Editing a minibinder against an FeS cluster biogenesis protein

The target was an FeS cluster biogenesis domain-containing protein from Bacillales.

Target sequence: MNVKFSDRAVERLNQEPAIAYQLNPSLGGCSIGADWVTFVGMKELGSEMEQQLLSTNFKPVLLGHKSDHLFDEDLVLDFNPSKSTFILKSNSQIYTAYMKLEYRN

Starting binder sequence: MSEEERIAERILRLVRRGEGRDEAIELMRELKRRMSELPPEDQSPEAREKRREHKRLLRQIYVAMFRRGQRDLLLIFEEIFFEDQ

A model of the two together, with the target as the first chain:
């Protein structure tokens, strides 16, 4: 599994305090705006998480336990500056174009 | 068209119509049984391609269930495909 951040995603995310990110398929939102993939910034890392982090061209990424079953091997995380949303895609498809960065804590 | 694809298409049809919950569950169990016939130790190019097909089919079903708000079916899907017993 590989994740690559686009240049404009890196430029946007350099404004954020996160030291790593999580991508995770969701079981479902209650609203239409809910995305089937969640995008979470992590400001701190537990020692348990360090063993599961993927190195990238930017900051490390934690893929949720479901992602090995659902995503292609080569992922790109991009940013749409016009909509202020993030895009998760592969060579073969766009998984979502409307992710928003969230923080848990 | 592979047998796994035919089963997946039947599951997708039921999910999109919002009907046949029990039938969809039985088809998911049948799909799991067929996918499990591929030994995990088989690392041939053919086996790797088959695993990519399996992953694509599971993703299609997962997203369809999510977009239809079928959370109960998604939990059953996860029990069938993500947890080996």
């Amino acid at each position: 599994m590989n994740v690559k951040f686009s240049d404009r995603a890196v430029e946007r995310l350099n404004q954020e305090p996160a030291i790593a990110y999580q991508l995770n398929p969701s079981l479902g939102g209650c609203s239409i705006g809910a995305d089937w993939v969640t995008f979470v910034g992590m400001k701190e890392l537990g020692s348990e998480m360090e063993q599961q982090l993927l190195s990238t061209n930017f900051k490390p990424v934690l893929l949720g336990h479901k992602s090995d079953h659902l995503f292609d091997e080569d992922l790109v995380l991009d940013f749409n500056p016009s909509k202020s949303t993030f895009i998760l895609k592969s060579n073969s498809q766009i998984y979502t174009a409307y992710m928003k960065l969230e923080y848990r804590n | 068209m592979s047998e796994e694809e035919r089963i997946a298409e039947r599951i997708l049809r039921l999910v999109r119509r919002g009907e046949g919950r029990d039938e969809a569950i039985e088809l998911m169990r049948e799909l799991k049984r067929r996918m499990s016939e591929l030994p995990p130790e088989d690392q041939s190019p053919e086996a790797r391609e088959k695993r990519r097909e399996h992953k694509r089919l599971l993703r299609q079903i997962y997203v369809a269930m999510f977009r239809r708000g079928q959370r109960d079916l998604l939990l059953i899907f996860e029990e069938i495909f993500f947890e080996d017993q």

Nothing here was measured: every structure and every effect on binding came from a prediction model.

1. With R71I applied, predicted binding to the target was reduced. Binder R71, on helix 4, had only grazed target L27 and C30, yet with isoleucine there the model could not place the binder reliably. Such light contacts did not explain the loss.

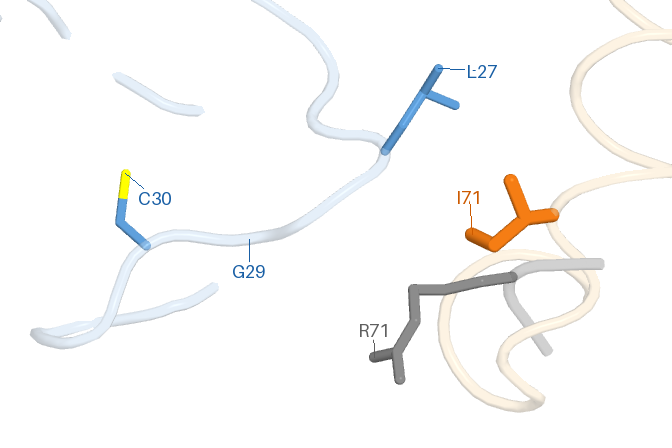
R71I beside target L27, G29 and C30, with the old side chain in gray, the new one in orange and target residues in blue. Dashes in these pictures mark polar contacts in a single prediction; the description keeps to bonds found in a majority of the models.

2. What L58R produced was weaker predicted binding. The binder's leucine, on helix 3, had lightly touched target H69 and L70, and the variant had no dependable docking position. A long, charged side chain may have been hard to accommodate so near the hydrophobic L70.

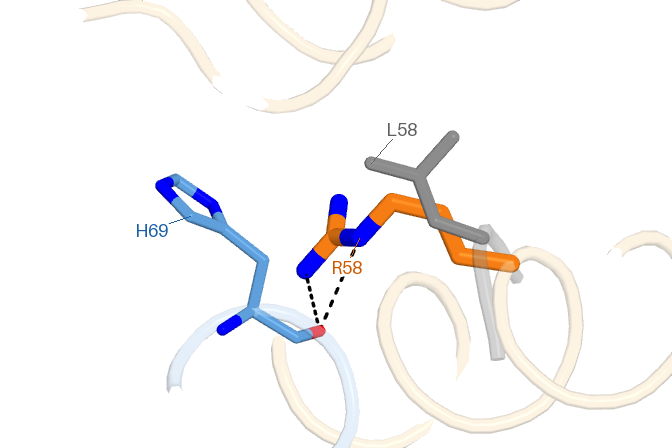
L58R beside target H69.

3. For R59Y with F81L, the model expected binding to fall. Binder R59, on helix 3, had hydrogen-bonded to the backbone of target L70 and rested against Y95, while binder F81, on helix 4, had skimmed target H69. The complex became uncertain, and the blame could not be assigned to either edit alone.

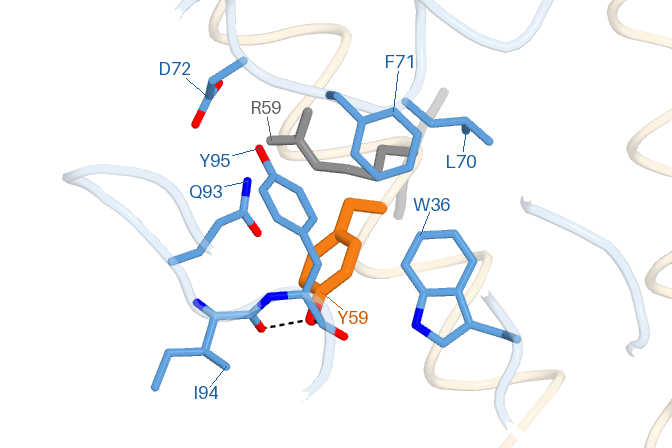
R59Y among target residues including W36, L70, Q93 and Y95.

4. In the F66W and L75F variant, modelled recognition of the target was about equal to that of the running best. Binder F66, on helix 3, had lain against target S26, L27, G28, D35 and W36. Tryptophan traded L27 and G28 for G29 and A34. On binder helix 4, F75 touched target L27 more lightly than leucine had, and R71 gained contact with target G28. The site seemed to tolerate another aromatic ring at 66, but neither edit was kept.

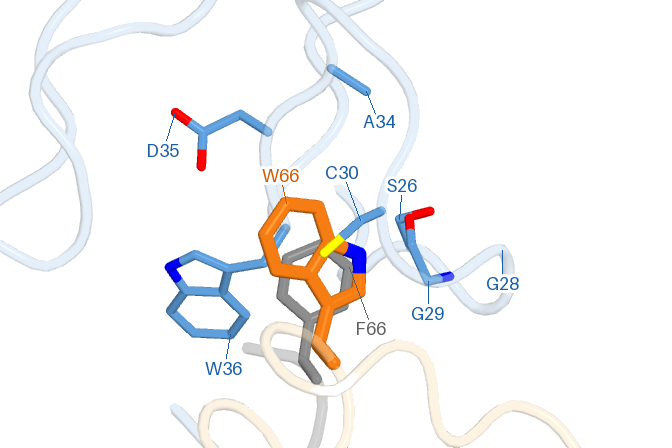
F66W with target residues including S26, G29, A34, D35 and W36.

5. Y62L, by the model's estimate, left the binder holding the target less tightly. Binder Y62, on helix 3, had nestled against target P25, W36 and L70 and hydrogen-bonded to the backbone of S26. Leucine offered neither the broad ring nor the hydroxyl, and no convincing complex emerged.

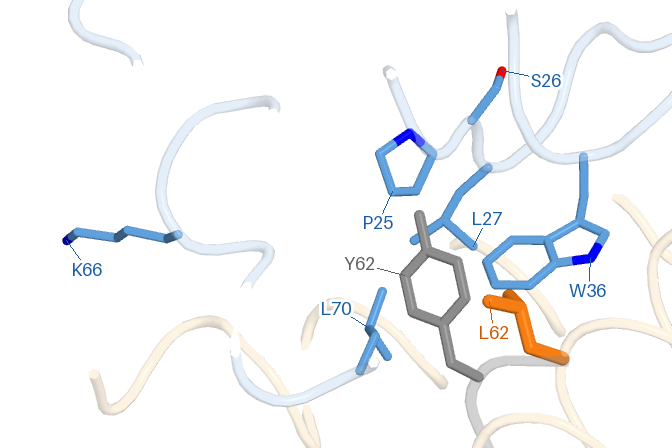
Y62L with target residues including P25, S26, W36 and L70.

6. Y62F seemed to hurt predicted binding. Phenylalanine kept the ring and removed only the hydroxyl, yet the binder's placement again became unreliable. This suggested that the hydrogen bond to the backbone of target S26 mattered, and that hydrophobic contact alone was not enough here.

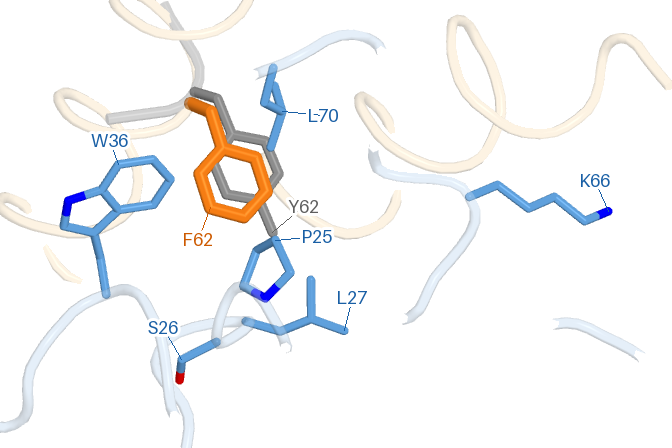
Y62F with target residues including P25, S26, W36 and L70.

7. With F66R and F81Q applied, computed binding was reduced. Polar side chains replaced the binder ring that had covered target S26 to G28, D35 and W36, and the one that had brushed target H69. The model found no trustworthy arrangement. F66 had more contact to lose, although this variant did not isolate it.

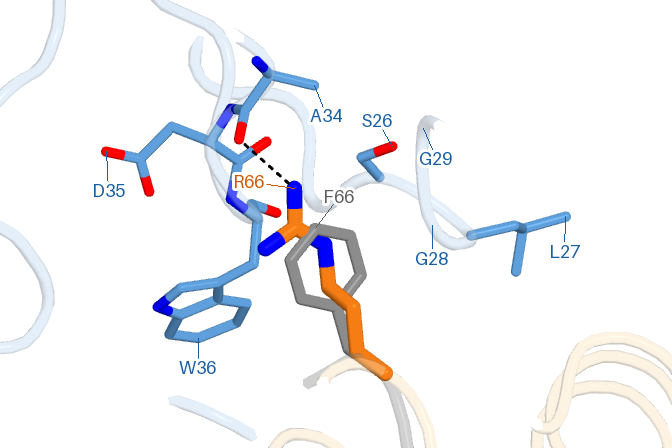
F66R with target residues including S26, L27, G28, D35 and W36.

8. Together, F66N and R71W produced weaker predicted binding. Asparagine was probably too small and polar to replace the binder's ring against target L27 and W36, but the bulky tryptophan at 71 could also have interfered. The docking was too uncertain to tell, and the starting design remained the running best.

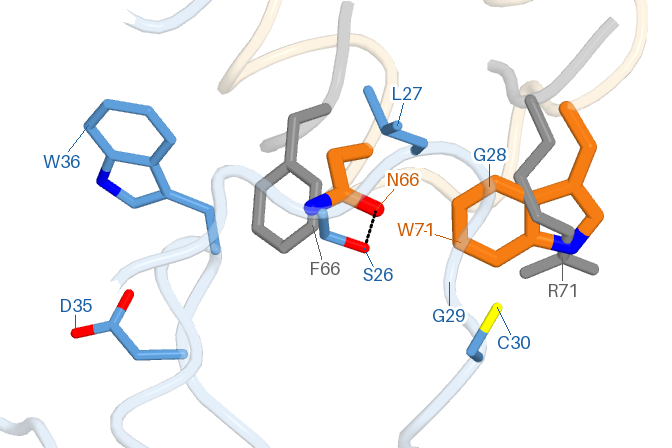
F66N and R71W with target S26 to C30, D35 and W36.

9. For E78R, the model expected binding to rise sharply. Binder E78, on helix 4, had formed a salt bridge with target K66. Arginine instead hydrogen-bonded to the backbone of target P25 and lay along L27, and binder R71 also settled against L27. Arginine combines a long stem with a tip that donates hydrogen bonds, which plausibly suited a leucine beside an accessible backbone carbonyl. The salt bridge had been worth trading away, and this variant became the running best.

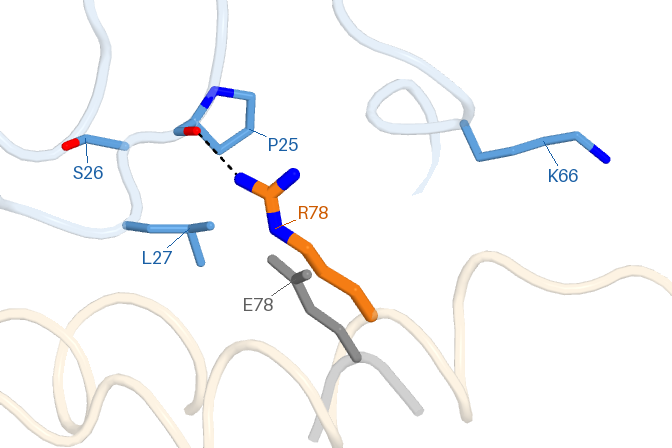
E78R with target P25, S26, L27 and K66.

10. In the L75K and R78M variant, predicted recognition was poorer than in the running best. Both new side chains still touched target L27, but methionine could not supply the hydrogen bond to target P25, and binder R71 lost its hold on L27. Those losses may have mattered, as may the new charge at 75.

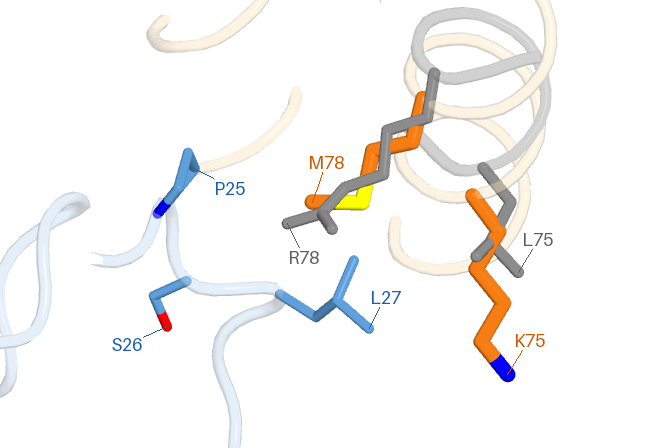
R78M and L75K with target P25, S26 and L27.

11. F82W, according to the model, left the binder attached less tightly. Binder F82, on helix 4, had sat against target K66, S67, H69 and L70. Tryptophan kept all of these and added a hydrogen bond to the backbone of K66, so the contacts did not explain the decline. The larger ring may have been an awkward fit.

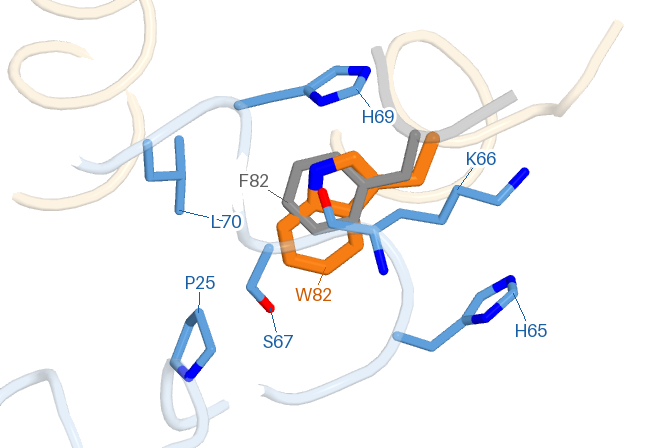
F82W with target residues including K66, S67, H69 and L70.

12. Y62F with R78K seemed to hurt predicted binding badly. Binder F62 stayed against target P25, W36 and L70 but lost the hydrogen bond to S26. Binder K78 made no lasting contact with the target, and binder F66 and R71 both slipped off target L27. Positive charge alone apparently could not reproduce arginine's contacts, though Y62F had already been harmful by itself in the starting design.

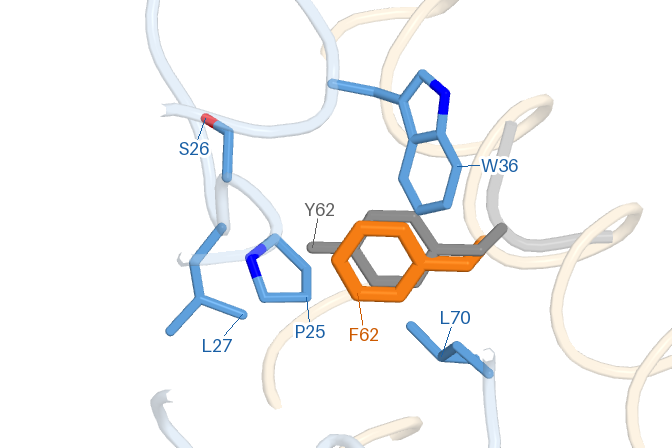
Y62F with target P25, S26, L27, W36 and L70.

13. With L75E and F82L applied, predicted binding was roughly maintained. Binder E75 still leaned on target L27, while binder L82 kept target K66 and L70 but let go of S67 and H69. Binder R78 also lost its hydrogen bond to target P25, a hint that this bond was not the whole of arginine's value. Neither edit was carried forward.

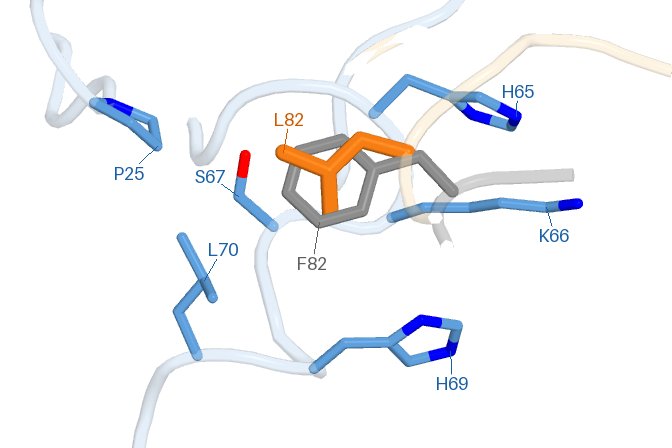
F82L with target residues including K66, S67, H69 and L70.

14. What Y62M produced was far weaker predicted binding. Even with R78 present, the model could no longer dock the binder with confidence. Flexible methionine presumably could not replace a flat ring against target P25, W36 and L70, and it had no hydroxyl to offer the backbone of S26.

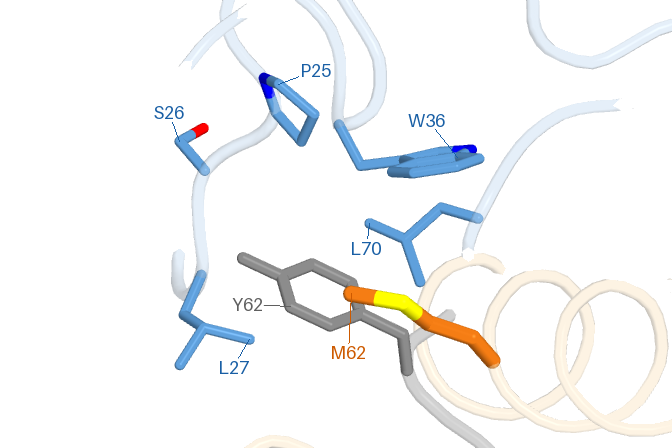
Y62M with target P25, S26, L27, W36 and L70.

15. For D22E with R59Q, the model expected binding to rise. Binder position 22, on helix 2, had no consistent contact with the target before or after. In the running best, binder R59 had rested on target W36 and Y95 and hydrogen-bonded to Q93. Glutamine kept the aromatic neighbours and dropped the bond. A shorter, neutral side chain may have suited that patch, but the contacts gave no clear reason and neither edit was tested alone. Both entered the running best.

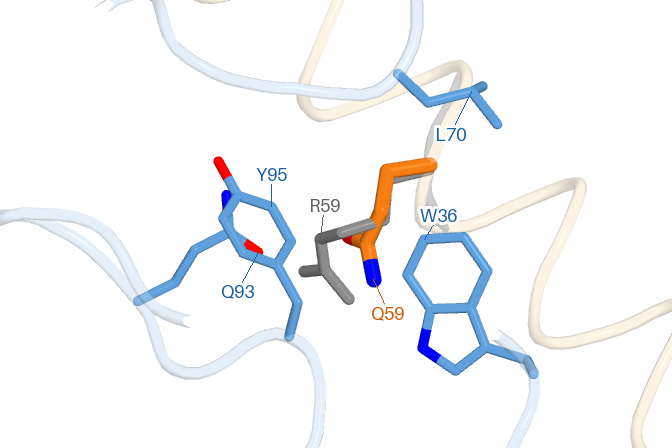
R59Q with target W36, L70, Q93 and Y95.

16. In the K55M and R56K variant, modelled recognition was far poorer than in the running best. On binder helix 3, K55 had hydrogen-bonded to the backbones of target D68 and F71 and touched H69, whereas R56 had no regular partner on the target. The variant's placement was unreliable. Lysine's charged tip suits the carbonyls exposed at the end of a helix, so its loss was the likelier cause, although the edits were not separated.

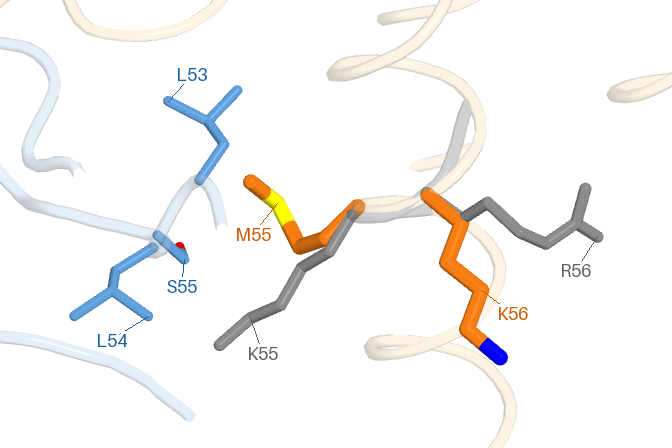
K55M and R56K near target L53, L54 and S55, with the old binder laid onto the new pose.

17. R78L with D84T was predicted to leave the binder holding the target much less tightly. Binder L78 lost the bond to target P25 and only grazed L27. In the binder's terminal loop, position 84 exchanged a salt bridge with target K66 for contact with H65. Farther away, binder K55 lost its bond to target D68. Either edit could have contributed to this loosening of the polar contacts.

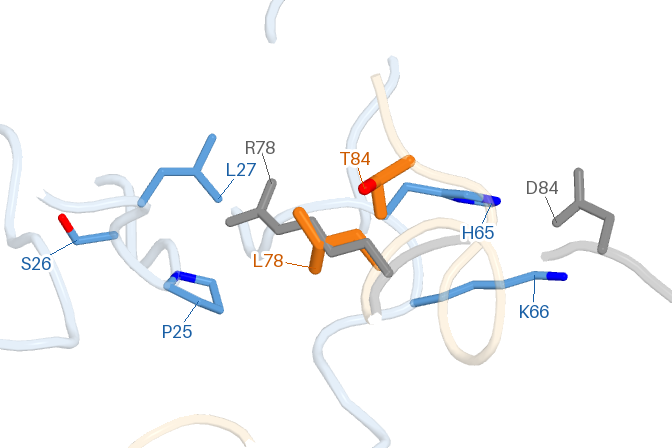
R78L and D84T with target P25, S26, L27, H65 and K66.

18. F82T seemed to help predicted binding. Threonine kept contact with target K66 but gave up S67, H69 and L70, and binder D84 lost its salt bridge to K66. In return, binder L58 and F81 settled against target H69, and binder R78 reached target H65. A smaller side chain may have let its neighbours approach, which fitted tryptophan faring worse and leucine making little difference in a paired edit. This variant became the running best.

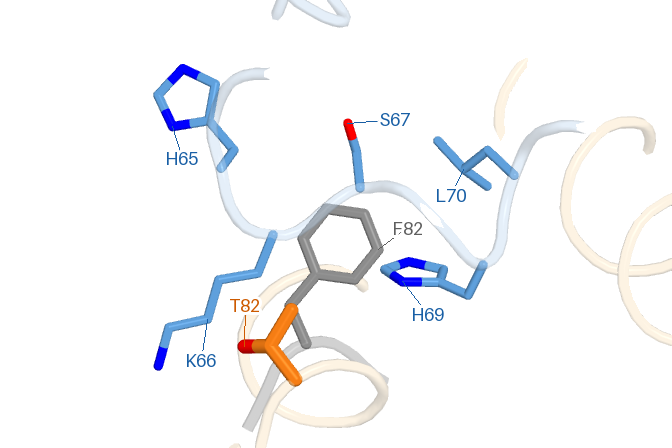
F82T with target H65, K66, S67, H69 and L70.

The overall best design carried D22E, R59Q, E78R and F82T. It was predicted to bind far better than the starting design, and its interface was modelled with confidence.

Final binder sequence: MSEEERIAERILRLVRRGEGREEAIELMRELKRRMSELPPEDQSPEAREKRREHKRLLQQIYVAMFRRGQRDLLLIFREIFTEDQ

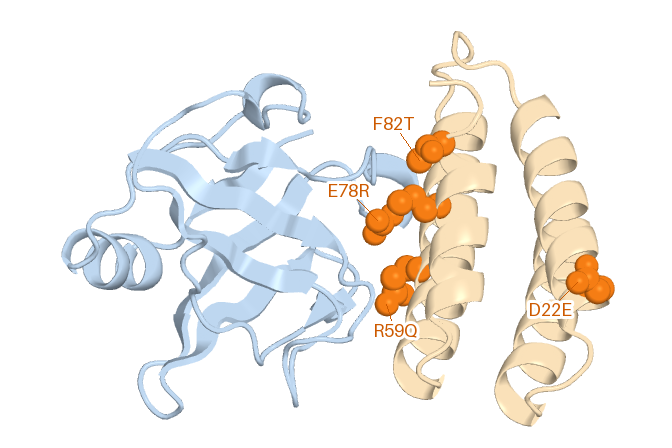
The whole final complex, with the target in pale blue, the binder in pale orange and the side chains that differ from the start as orange spheres.

On binder helix 3, the predictions favored tyrosine at 62, with its ring against target P25, W36 and L70 and its hydroxyl bonded to the backbone of S26. Paired edits also pointed to an aromatic ring at 66, covering the target loops around S26 and W36, and to lysine at 55, bonding to the backbones of target D68 and F71. Glutamine was well accommodated at 59, beside target W36 and Y95.

On binder helix 4, they favored arginine at 78, reaching target P25, L27 and H65, and a small residue such as threonine at 82, beside target K66. Binder R71, L74 and L75 completed the cover over target L27, while binder L58 and F81 met target H69.

The single edits to avoid, on these predictions, were leucine, phenylalanine or methionine at 62, arginine at 58, isoleucine at 71 and tryptophan at 82. Variants that put a polar residue at 66, or replaced K55 or R78, also fared worse, though always alongside another edit. Overall, the model favored hydrogen bonds to the target's backbone, surrounded by close hydrophobic contact, over salt bridges to target K66.